Student: The patch this nanobody faces has a lone aromatic residue, a tyrosine in a loop. It belongs to the target, a MoaD/ThiS family protein from Sphingomonas.

The target sequence is: MKVRFYGRLGEMLGAEIDVDPPAGTDTVLKLREVLVQTYPDASTDLRQRSRACIADTMVSEDHKLLGTETIEFFPPLSGG

The starting nanobody is: EVQLVESGGGLVQPGGSLRLSCAASGRTSSITAMAWFRQAPGQEREFVAGITADNIVKLYADSVRGRFTNSRDNSKNTLYLQMNSLRAEDTAVYYCAADTRRLSAGWWRPEAYNYWGQGTLVTVSS

Computed backbone of the complex, before any changes:
Amino acid sequence: MKVRFYGRLGEMLGAEIDVDPPAGTDTVLKLREVLVQTYPDASTDLRQRSRACIADTMVSEDHKLLGTETIEFFPPLSGG
Amino acid sequence: EVQLVESGGGLVQPGGSLRLSCAASGRTSSITAMAWFRQAPGQEREFVAGITADNIVKLYADSVRGRFTNSRDNSKNTLYLQMNSLRAEDTAVYYCAADTRRLSAGWWRPEAYNYWGQGTLVTVSS
Repeated sequence: MKVRFYGRLGEMLGAEIDVDPPAGTDTVLKLREVLVQTYPDASTDLRQRSRACIADTMVSEDHKLLGTETIEFFPPLSGG
Repeated sequence: EVQLVESGGGLVQPGGSLRLSCAASGRTSSITAMAWFRQAPGQEREFVAGITADNIVKLYADSVRGRFTNSRDNSKNTLYLQMNSLRAEDTAVYYCAADTRRLSAGWWRPEAYNYWGQGTLVTVSS
């Protein structure tokens, strides 16, 4: 699946990465934790300072993933 | 210590394909990430593709996205770059790089990697 990052996460991780997550990574929360394990220095930005979006729609942490989506992580709204 | 040896470079026509290999030896269990960089004459070394040691995360430069595929065979400690739809601007010396430290922010930068191969030349010409 494709993962896009904006703001500070984009500066840290790159604007777009491809992720082949382990079996059972079927929610936004689980994907977020896979990314935290990959990038420990970005854990605060990933867990606390990013909002997930799929198909231009903000999604919750329990949103189910098919593994073919493009997911985007945006910084918090309005200057922090 | 980690040693990296690239191979698979050569002459190929535009639109053609080529597969590069990078064999890693030594303390390969300490590798956290590997990458391909390239350098054309008169230019700075440019990031091409990166992959985490567990093969979960891959990063590509925009200029190669959709055409190049990075993969790693952990049983052989070998990094591959499959290059498709090659263009004249892909002509460069391709370098394999590895990092044995904690993966840091900016892992597309040359400074993120502490081991480098000698390079393999890829020429795309009619």

Tutor: That is target Y39, numbering straight along each chain, without an antibody scheme. All structures and binding changes here are computed, not measured. The binder's CDR2 pairs backbones with target D18 and D20, while its CDR3 lies against target M12, L13, Y39 and P40. Each design is compared with the baseline, the best so far.

Student: Would K to L at position 58, with R to D at position 102, be a gain or a loss for binding?

Tutor: A large predicted loss. Binder K58 pairs its backbone with target D18, and binder R102 rests on target P40. The variant has no reliable pose. Removing positive charges and adding a negative one may suit this acidic site poorly, but either replacement could be responsible.

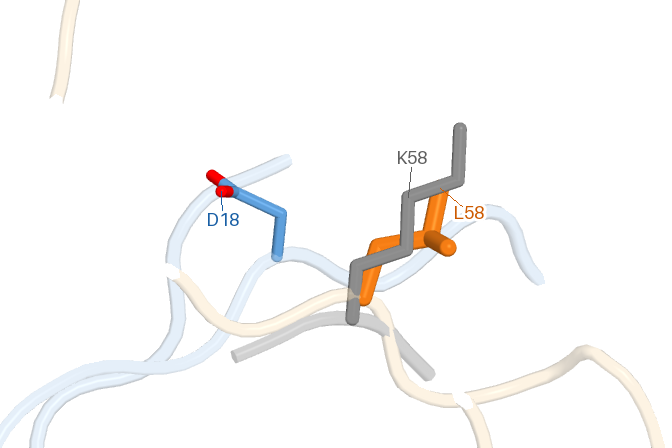
K to L at position 58 near target D18, laid onto the baseline pose, with the old side chain gray, the new one orange and target residues blue. Each close-up shows one of several predicted models, with close polar atoms joined by dashes; a bond that most other predictions lack is treated as absent in the text.

Student: Tell me if I to L at position 56, with L to R at position 59, compromises binding.

Tutor: Yes, severely, in the prediction. In CDR2, I56 pairs its backbone with target D20 and touches P22, while L59 leans on target I17. No trustworthy pose remains. Arginine may be a poor partner for the greasy I17.

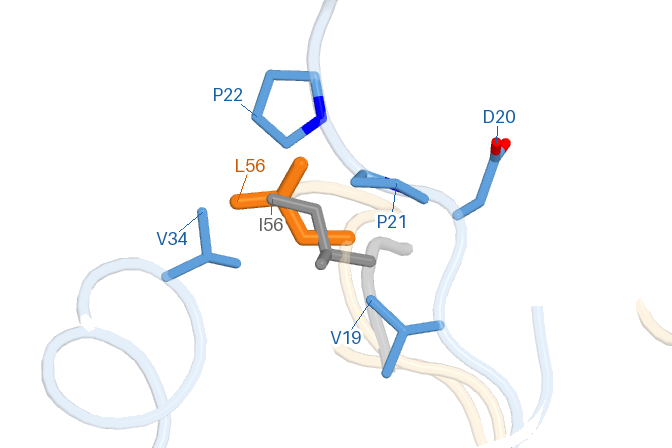
I to L at position 56, with target V19, D20, P21, P22 and V34.

Student: Do I to A at position 56 and L to P at position 59 make a better or a worse binder?

Tutor: A far worse predicted binder, with no dependable pose. Alanine offers target P22 less surface, and proline could distort the binder strand that runs alongside the target.

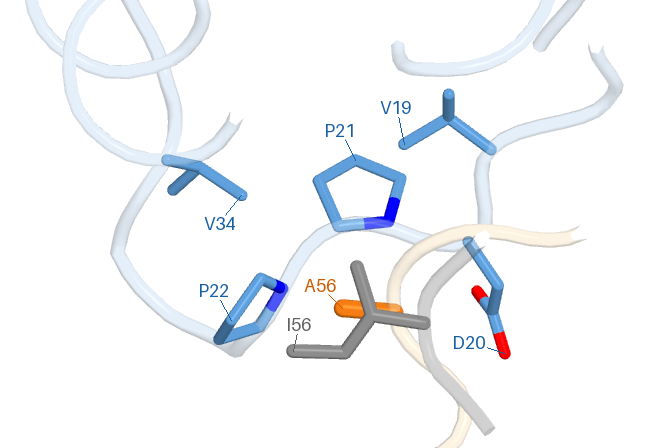
I to A at position 56, with target V19, D20, P21, P22 and V34.

Student: Is the version with I to E at position 56 and S to E at position 104 better than the baseline?

Tutor: No, it is predicted to be much poorer. Binder I56 sits by target D20, and S104 in CDR3 grazes target D41. The new pose is uncertain, but putting glutamates near aspartates plausibly causes repulsion.

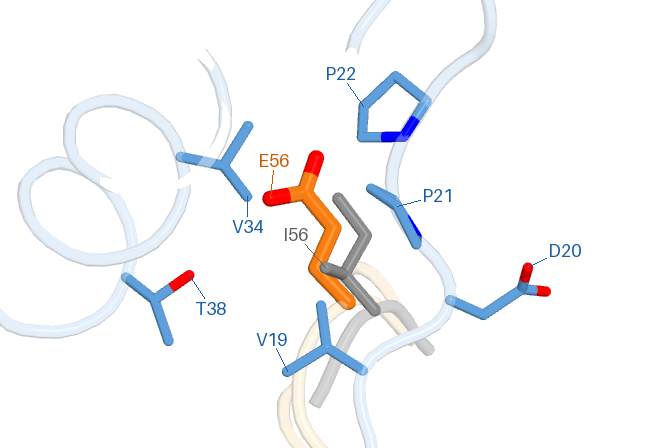
I to E at position 56, laid onto the baseline pose, near target D20, P22 and T38.

Student: Is T to Y at position 52 a gain or a loss?

Tutor: A large computed loss. T52 in CDR2 only brushes target T38, yet with tyrosine there is no convincing pose. A light contact need not mean spare room, and the ring may not fit.

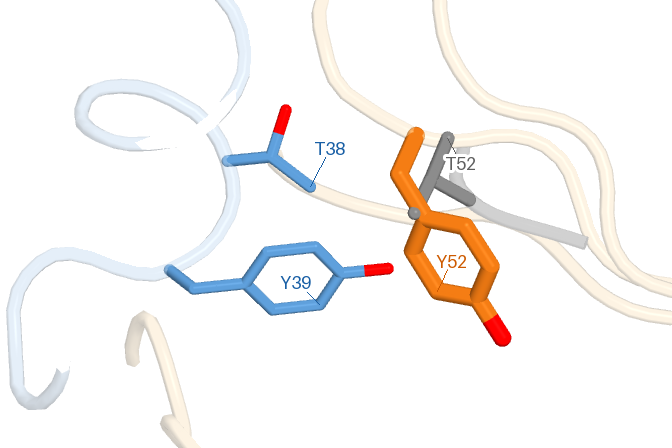
T to Y at position 52, with target T38 and Y39.

Student: Does V to T at position 57, with G to Y at position 106, compromise binding?

Tutor: Yes, predicted binding is weaker. Binder V57 nestles among target I17, T38 and Y39, and G106 makes a backbone hydrogen bond with target M12. The variant cannot be placed reliably. Threonine brings a hydroxyl to a largely nonpolar spot, though the pair cannot tell us which replacement matters.

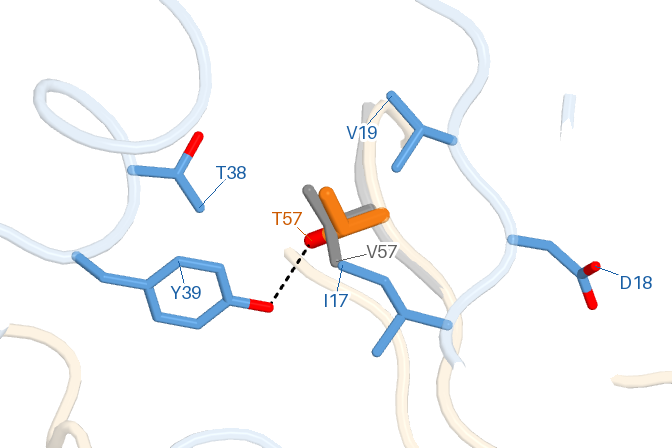
V to T at position 57, near target I17, T38 and Y39.

Student: Better or worse with I to V at position 56 and R to W at position 102?

Tutor: Far worse, by the prediction, and the pose is unresolved. Valine shortens the binder side chain against target P22, while tryptophan puts a rigid ring where flexible arginine meets target P40. Either might disturb the fit.

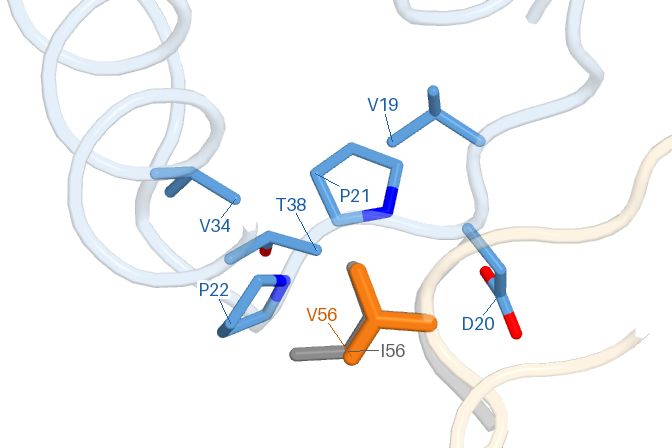
I to V at position 56, near target D20, P22 and V34.

Student: Does the version with L to A at position 103 beat the baseline?

Tutor: No, it is expected to bind far more poorly. L103 in CDR3 presses against target Y39, and with alanine no credible pose emerges. A methyl group is probably too little to cover that ring.

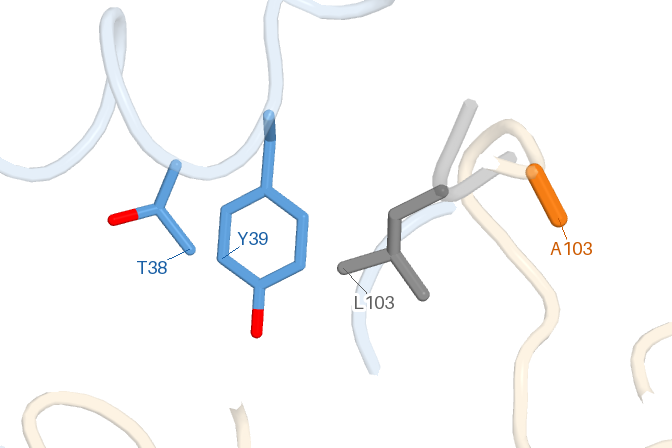
L to A at position 103, with target T38 and Y39.

Student: Would L to S at position 103 be a gain or a loss?

Tutor: A large predicted loss, again without a settled pose. Serine is small and polar, which supports the idea that target Y39 needs a nonpolar partner of some size.

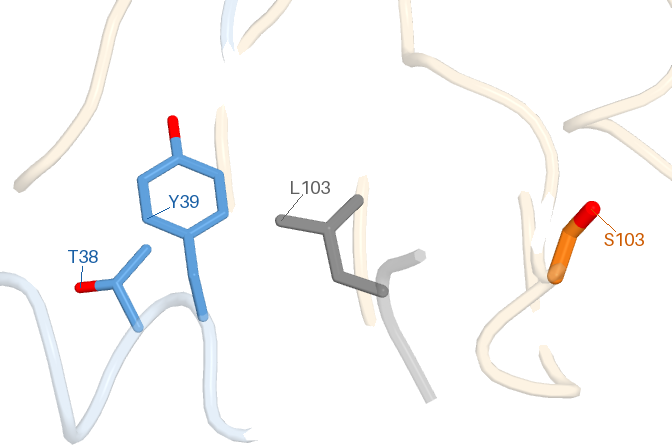
L to S at position 103, laid onto the baseline pose, with target T38 and Y39.

Student: Tell me if A to G at position 105 compromises binding.

Tutor: No, predicted binding is about the same. Binder A105 rests on target M12, whereas glycine only skims M12 and L13. The methyl group seems to add little here. The baseline stays as it is.

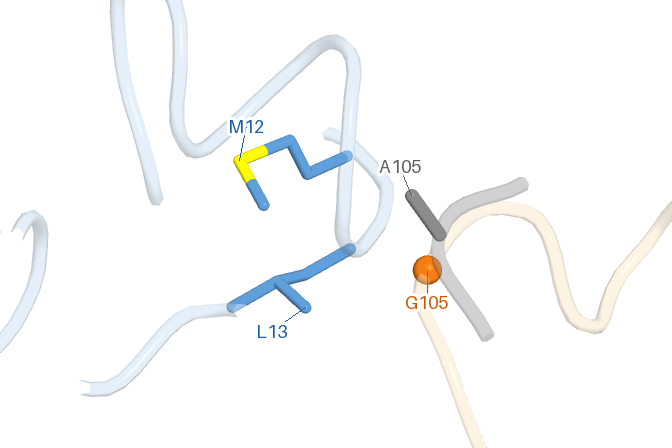
A to G at position 105, with target M12 and L13.

Student: Do V to N at position 57 and W to L at position 108 give a better or a worse binder?

Tutor: A much worse one in the model, with no firm pose. Asparagine brings an amide beside target I17 and Y39, and leucine removes the CDR3 ring that covers target M12, L13 and G14. Both could weaken nonpolar packing.

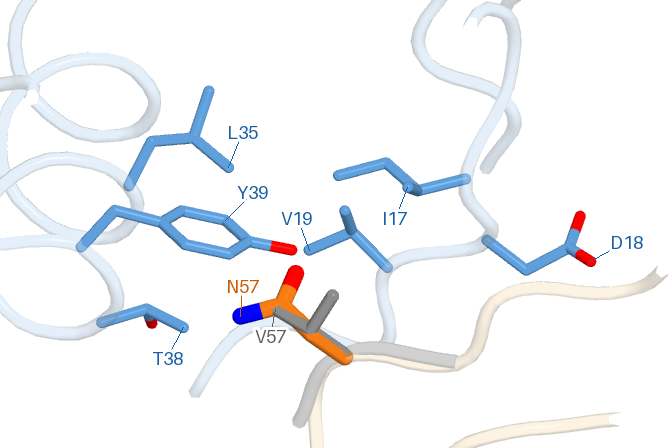
V to N at position 57, laid onto the baseline pose, near target I17, T38 and Y39.

Student: Is the version with L to V at position 103 and G to Y at position 106 the better binder?

Tutor: Yes, it is predicted to be better. Binder V103 still meets target Y39. Y106 keeps the backbone hydrogen bond with target M12 and adds packing against E11 and M12. That added surface is a plausible cause, though the replacements come together. It also casts suspicion on T57 in the earlier design containing Y106. Both replacements enter the baseline.

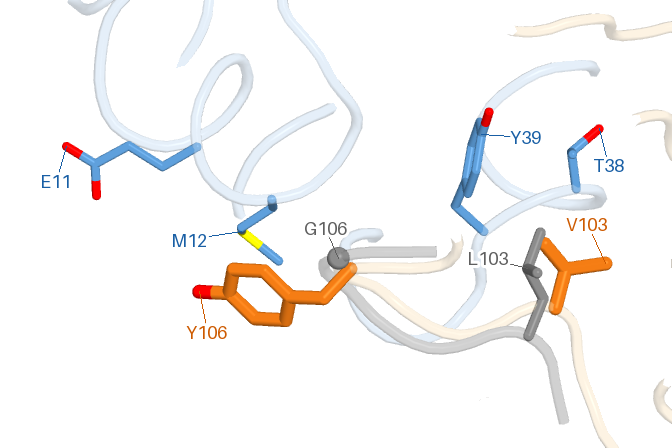
L to V at position 103 and G to Y at position 106, with target E11, M12, T38 and Y39.

Student: Is Y to N at position 106 a gain or a loss?

Tutor: A predicted loss. Asparagine hardly reaches target E11 and M12, and the backbone hydrogen bond is gone. This single replacement suggests that the ring helps hold CDR3 against the target helix.

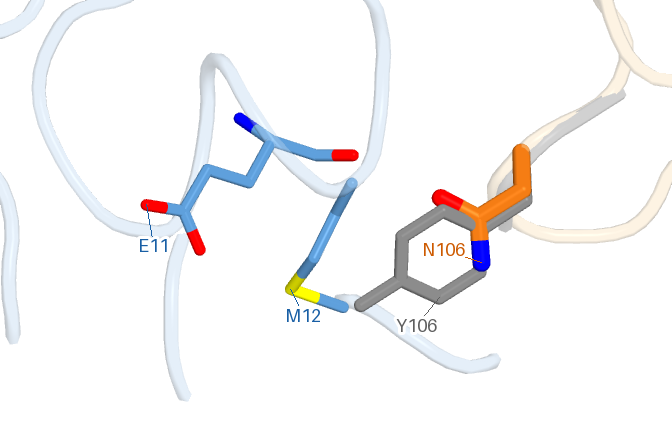
Y to N at position 106, with target E11 and M12.

Student: Does I to L at position 56, with V to F at position 103, compromise binding?

Tutor: Yes, the model has it weaker. Binder L56 keeps the backbone bond to target D20 and the contact with P22, while F103 touches target T38 as well as Y39. The contacts do not explain the decline.

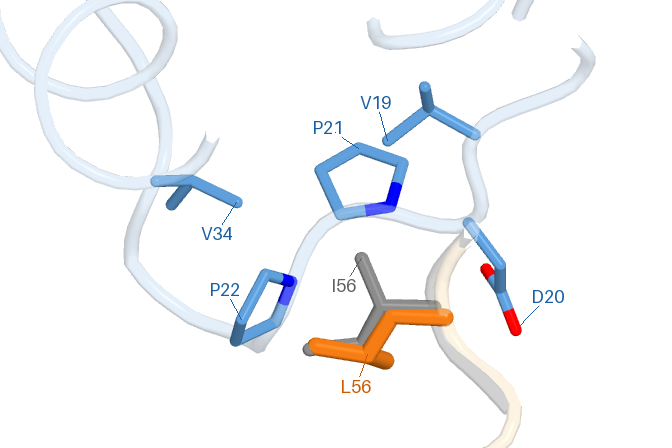
I to L at position 56, with target V19, D20, P21, P22 and V34.

Student: Does D to L at position 99 make a better or a worse binder?

Tutor: A better predicted binder. Neither residue at this CDR3 position keeps steady contact with the target, but binder A105 gains a backbone hydrogen bond to target D41. Leucine may reshape the loop, or losing a negative charge may help near an acidic surface. L99 joins the baseline.

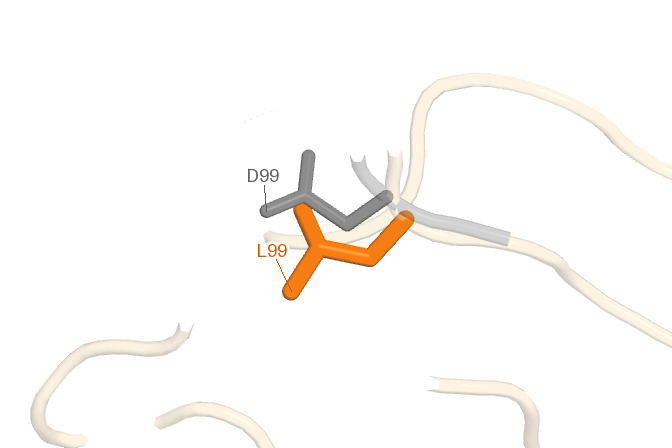
D to L at position 99, with no target residue close enough to draw.

Student: Does the version with R to Q at position 102 and W to F at position 108 outdo the baseline?

Tutor: Yes, it is computed to bind better. Glutamine rests on target P40 as arginine does, so a positive charge seems unnecessary there. In this baseline, binder W108 hydrogen bonds to the backbone of target E11; F108 instead lies against M12 and L13. The smaller ring may suit that greasy patch, though neither replacement can take the credit alone. Both are carried forward.

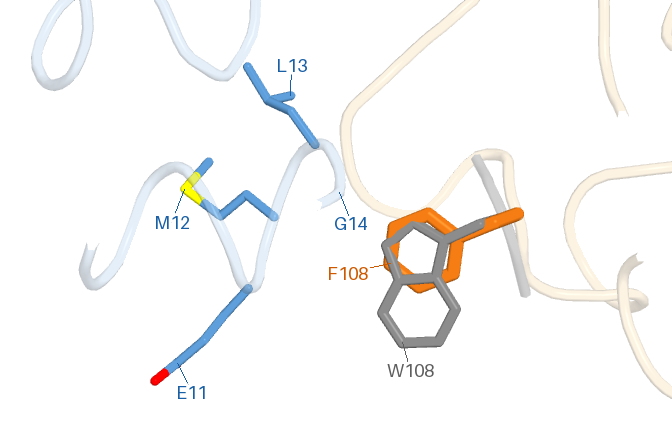
W to F at position 108, with target E11, M12, L13 and G14.

Student: Would A to I at position 105, with Y to K at position 106, be a gain or a loss?

Tutor: A large predicted loss. Binder I105 still touches target M12, but the backbone bond to D41 disappears. K106 keeps its backbone bond and packing with M12 but loses target E11, despite their opposite charges. Binder F108 also comes away from M12, so the loop may have shifted.

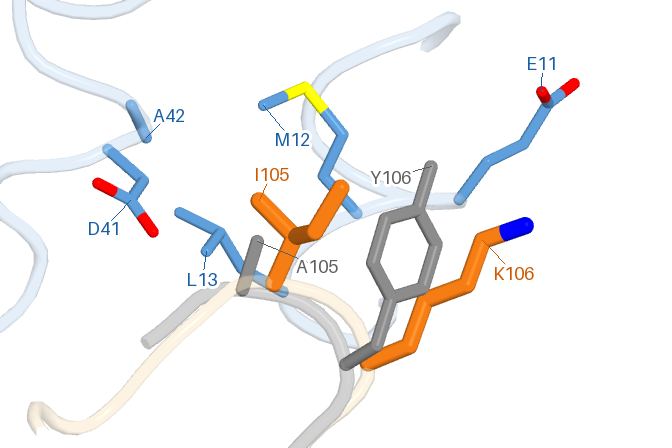
A to I at position 105 and Y to K at position 106, near target E11, M12 and D41.

Student: Tell me if A to S at position 105, with F to T at position 108, compromises binding.

Tutor: Yes, badly, in the prediction. Serine keeps alanine's contacts and adds a hydrogen bond to target D41, but T108 has no lasting contact with the target. Uncovering target M12 and L13 probably costs more than the new bond returns.

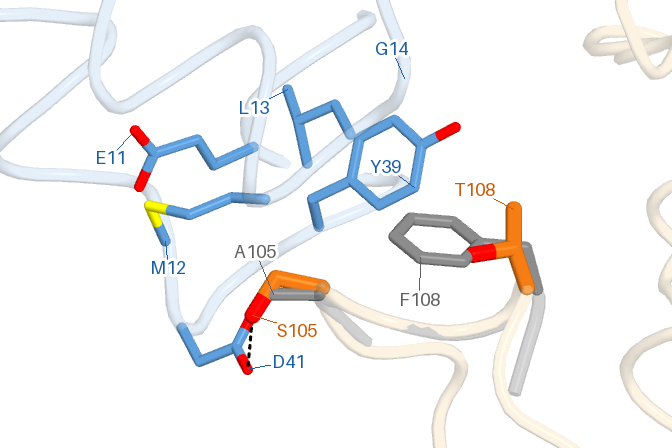
A to S at position 105 and F to T at position 108, near target M12, L13 and D41.

Student: Better or worse with L to M at position 59 and V to K at position 103?

Tutor: A worse predicted binder. Binder M59 keeps target I17 and reaches G14, F108 also touches G14, and framework R65 gains a salt bridge with target D18. But K103 no longer holds target Y39, which likely outweighs those additions.

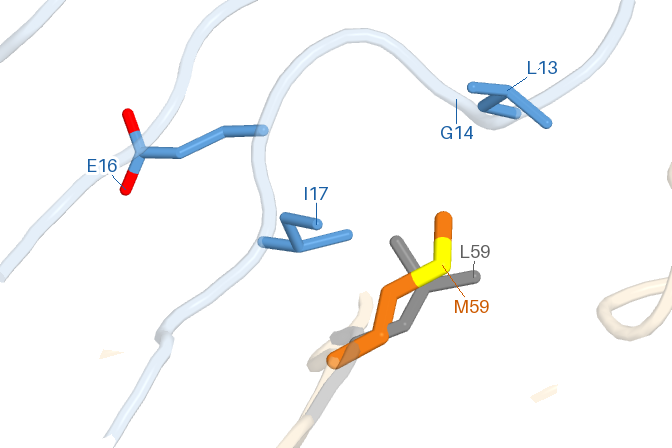
L to M at position 59, with target L13, G14, E16 and I17.

Student: Which design is best overall?

Tutor: The one with D to L at position 99, R to Q at position 102, L to V at position 103, G to Y at position 106 and W to F at position 108, all in CDR3. It is predicted to bind far better than the start, with a confidently modelled interface.

Its sequence is: EVQLVESGGGLVQPGGSLRLSCAASGRTSSITAMAWFRQAPGQEREFVAGITADNIVKLYADSVRGRFTNSRDNSKNTLYLQMNSLRAEDTAVYYCAALTRQVSAYWFRPEAYNYWGQGTLVTVSS

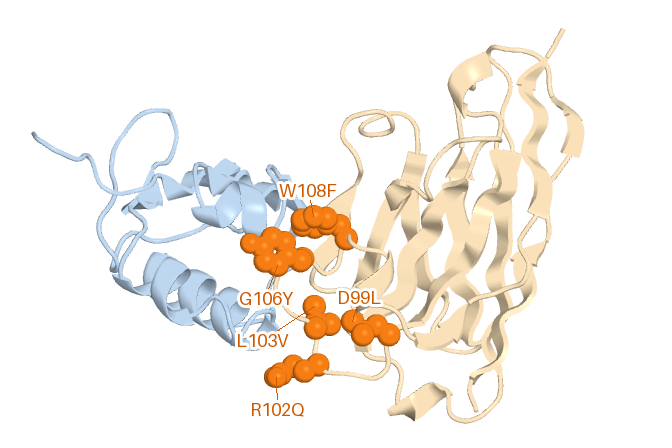
The whole final complex, with the target pale blue, the binder pale orange and side chains that differ from the start as orange spheres.

Student: So what does this target want from a binder?

Tutor: The predictions favor keeping CDR2 intact: binder I56 and K58 pair backbones with target D20 and D18, while nonpolar V57 and L59 cover I17. Framework R65 adds a salt bridge to target E16.

In CDR3, they favor a medium nonpolar side chain at 103 against target Y39, which binder W107 also packs against and hydrogen bonds to. Around target M12, they favor a small residue at 105 and aromatic rings at 106 and 108. Leucine does better than aspartate at 99, and neutral glutamine serves at 102.

They disfavor a bulky ring at 52, tiny or polar residues at 103, and asparagine at 106. On the weaker evidence of paired replacements, they also disfavor polar residues at 57, losing the ring at 108, and adding negative charge near the target's acidic residues.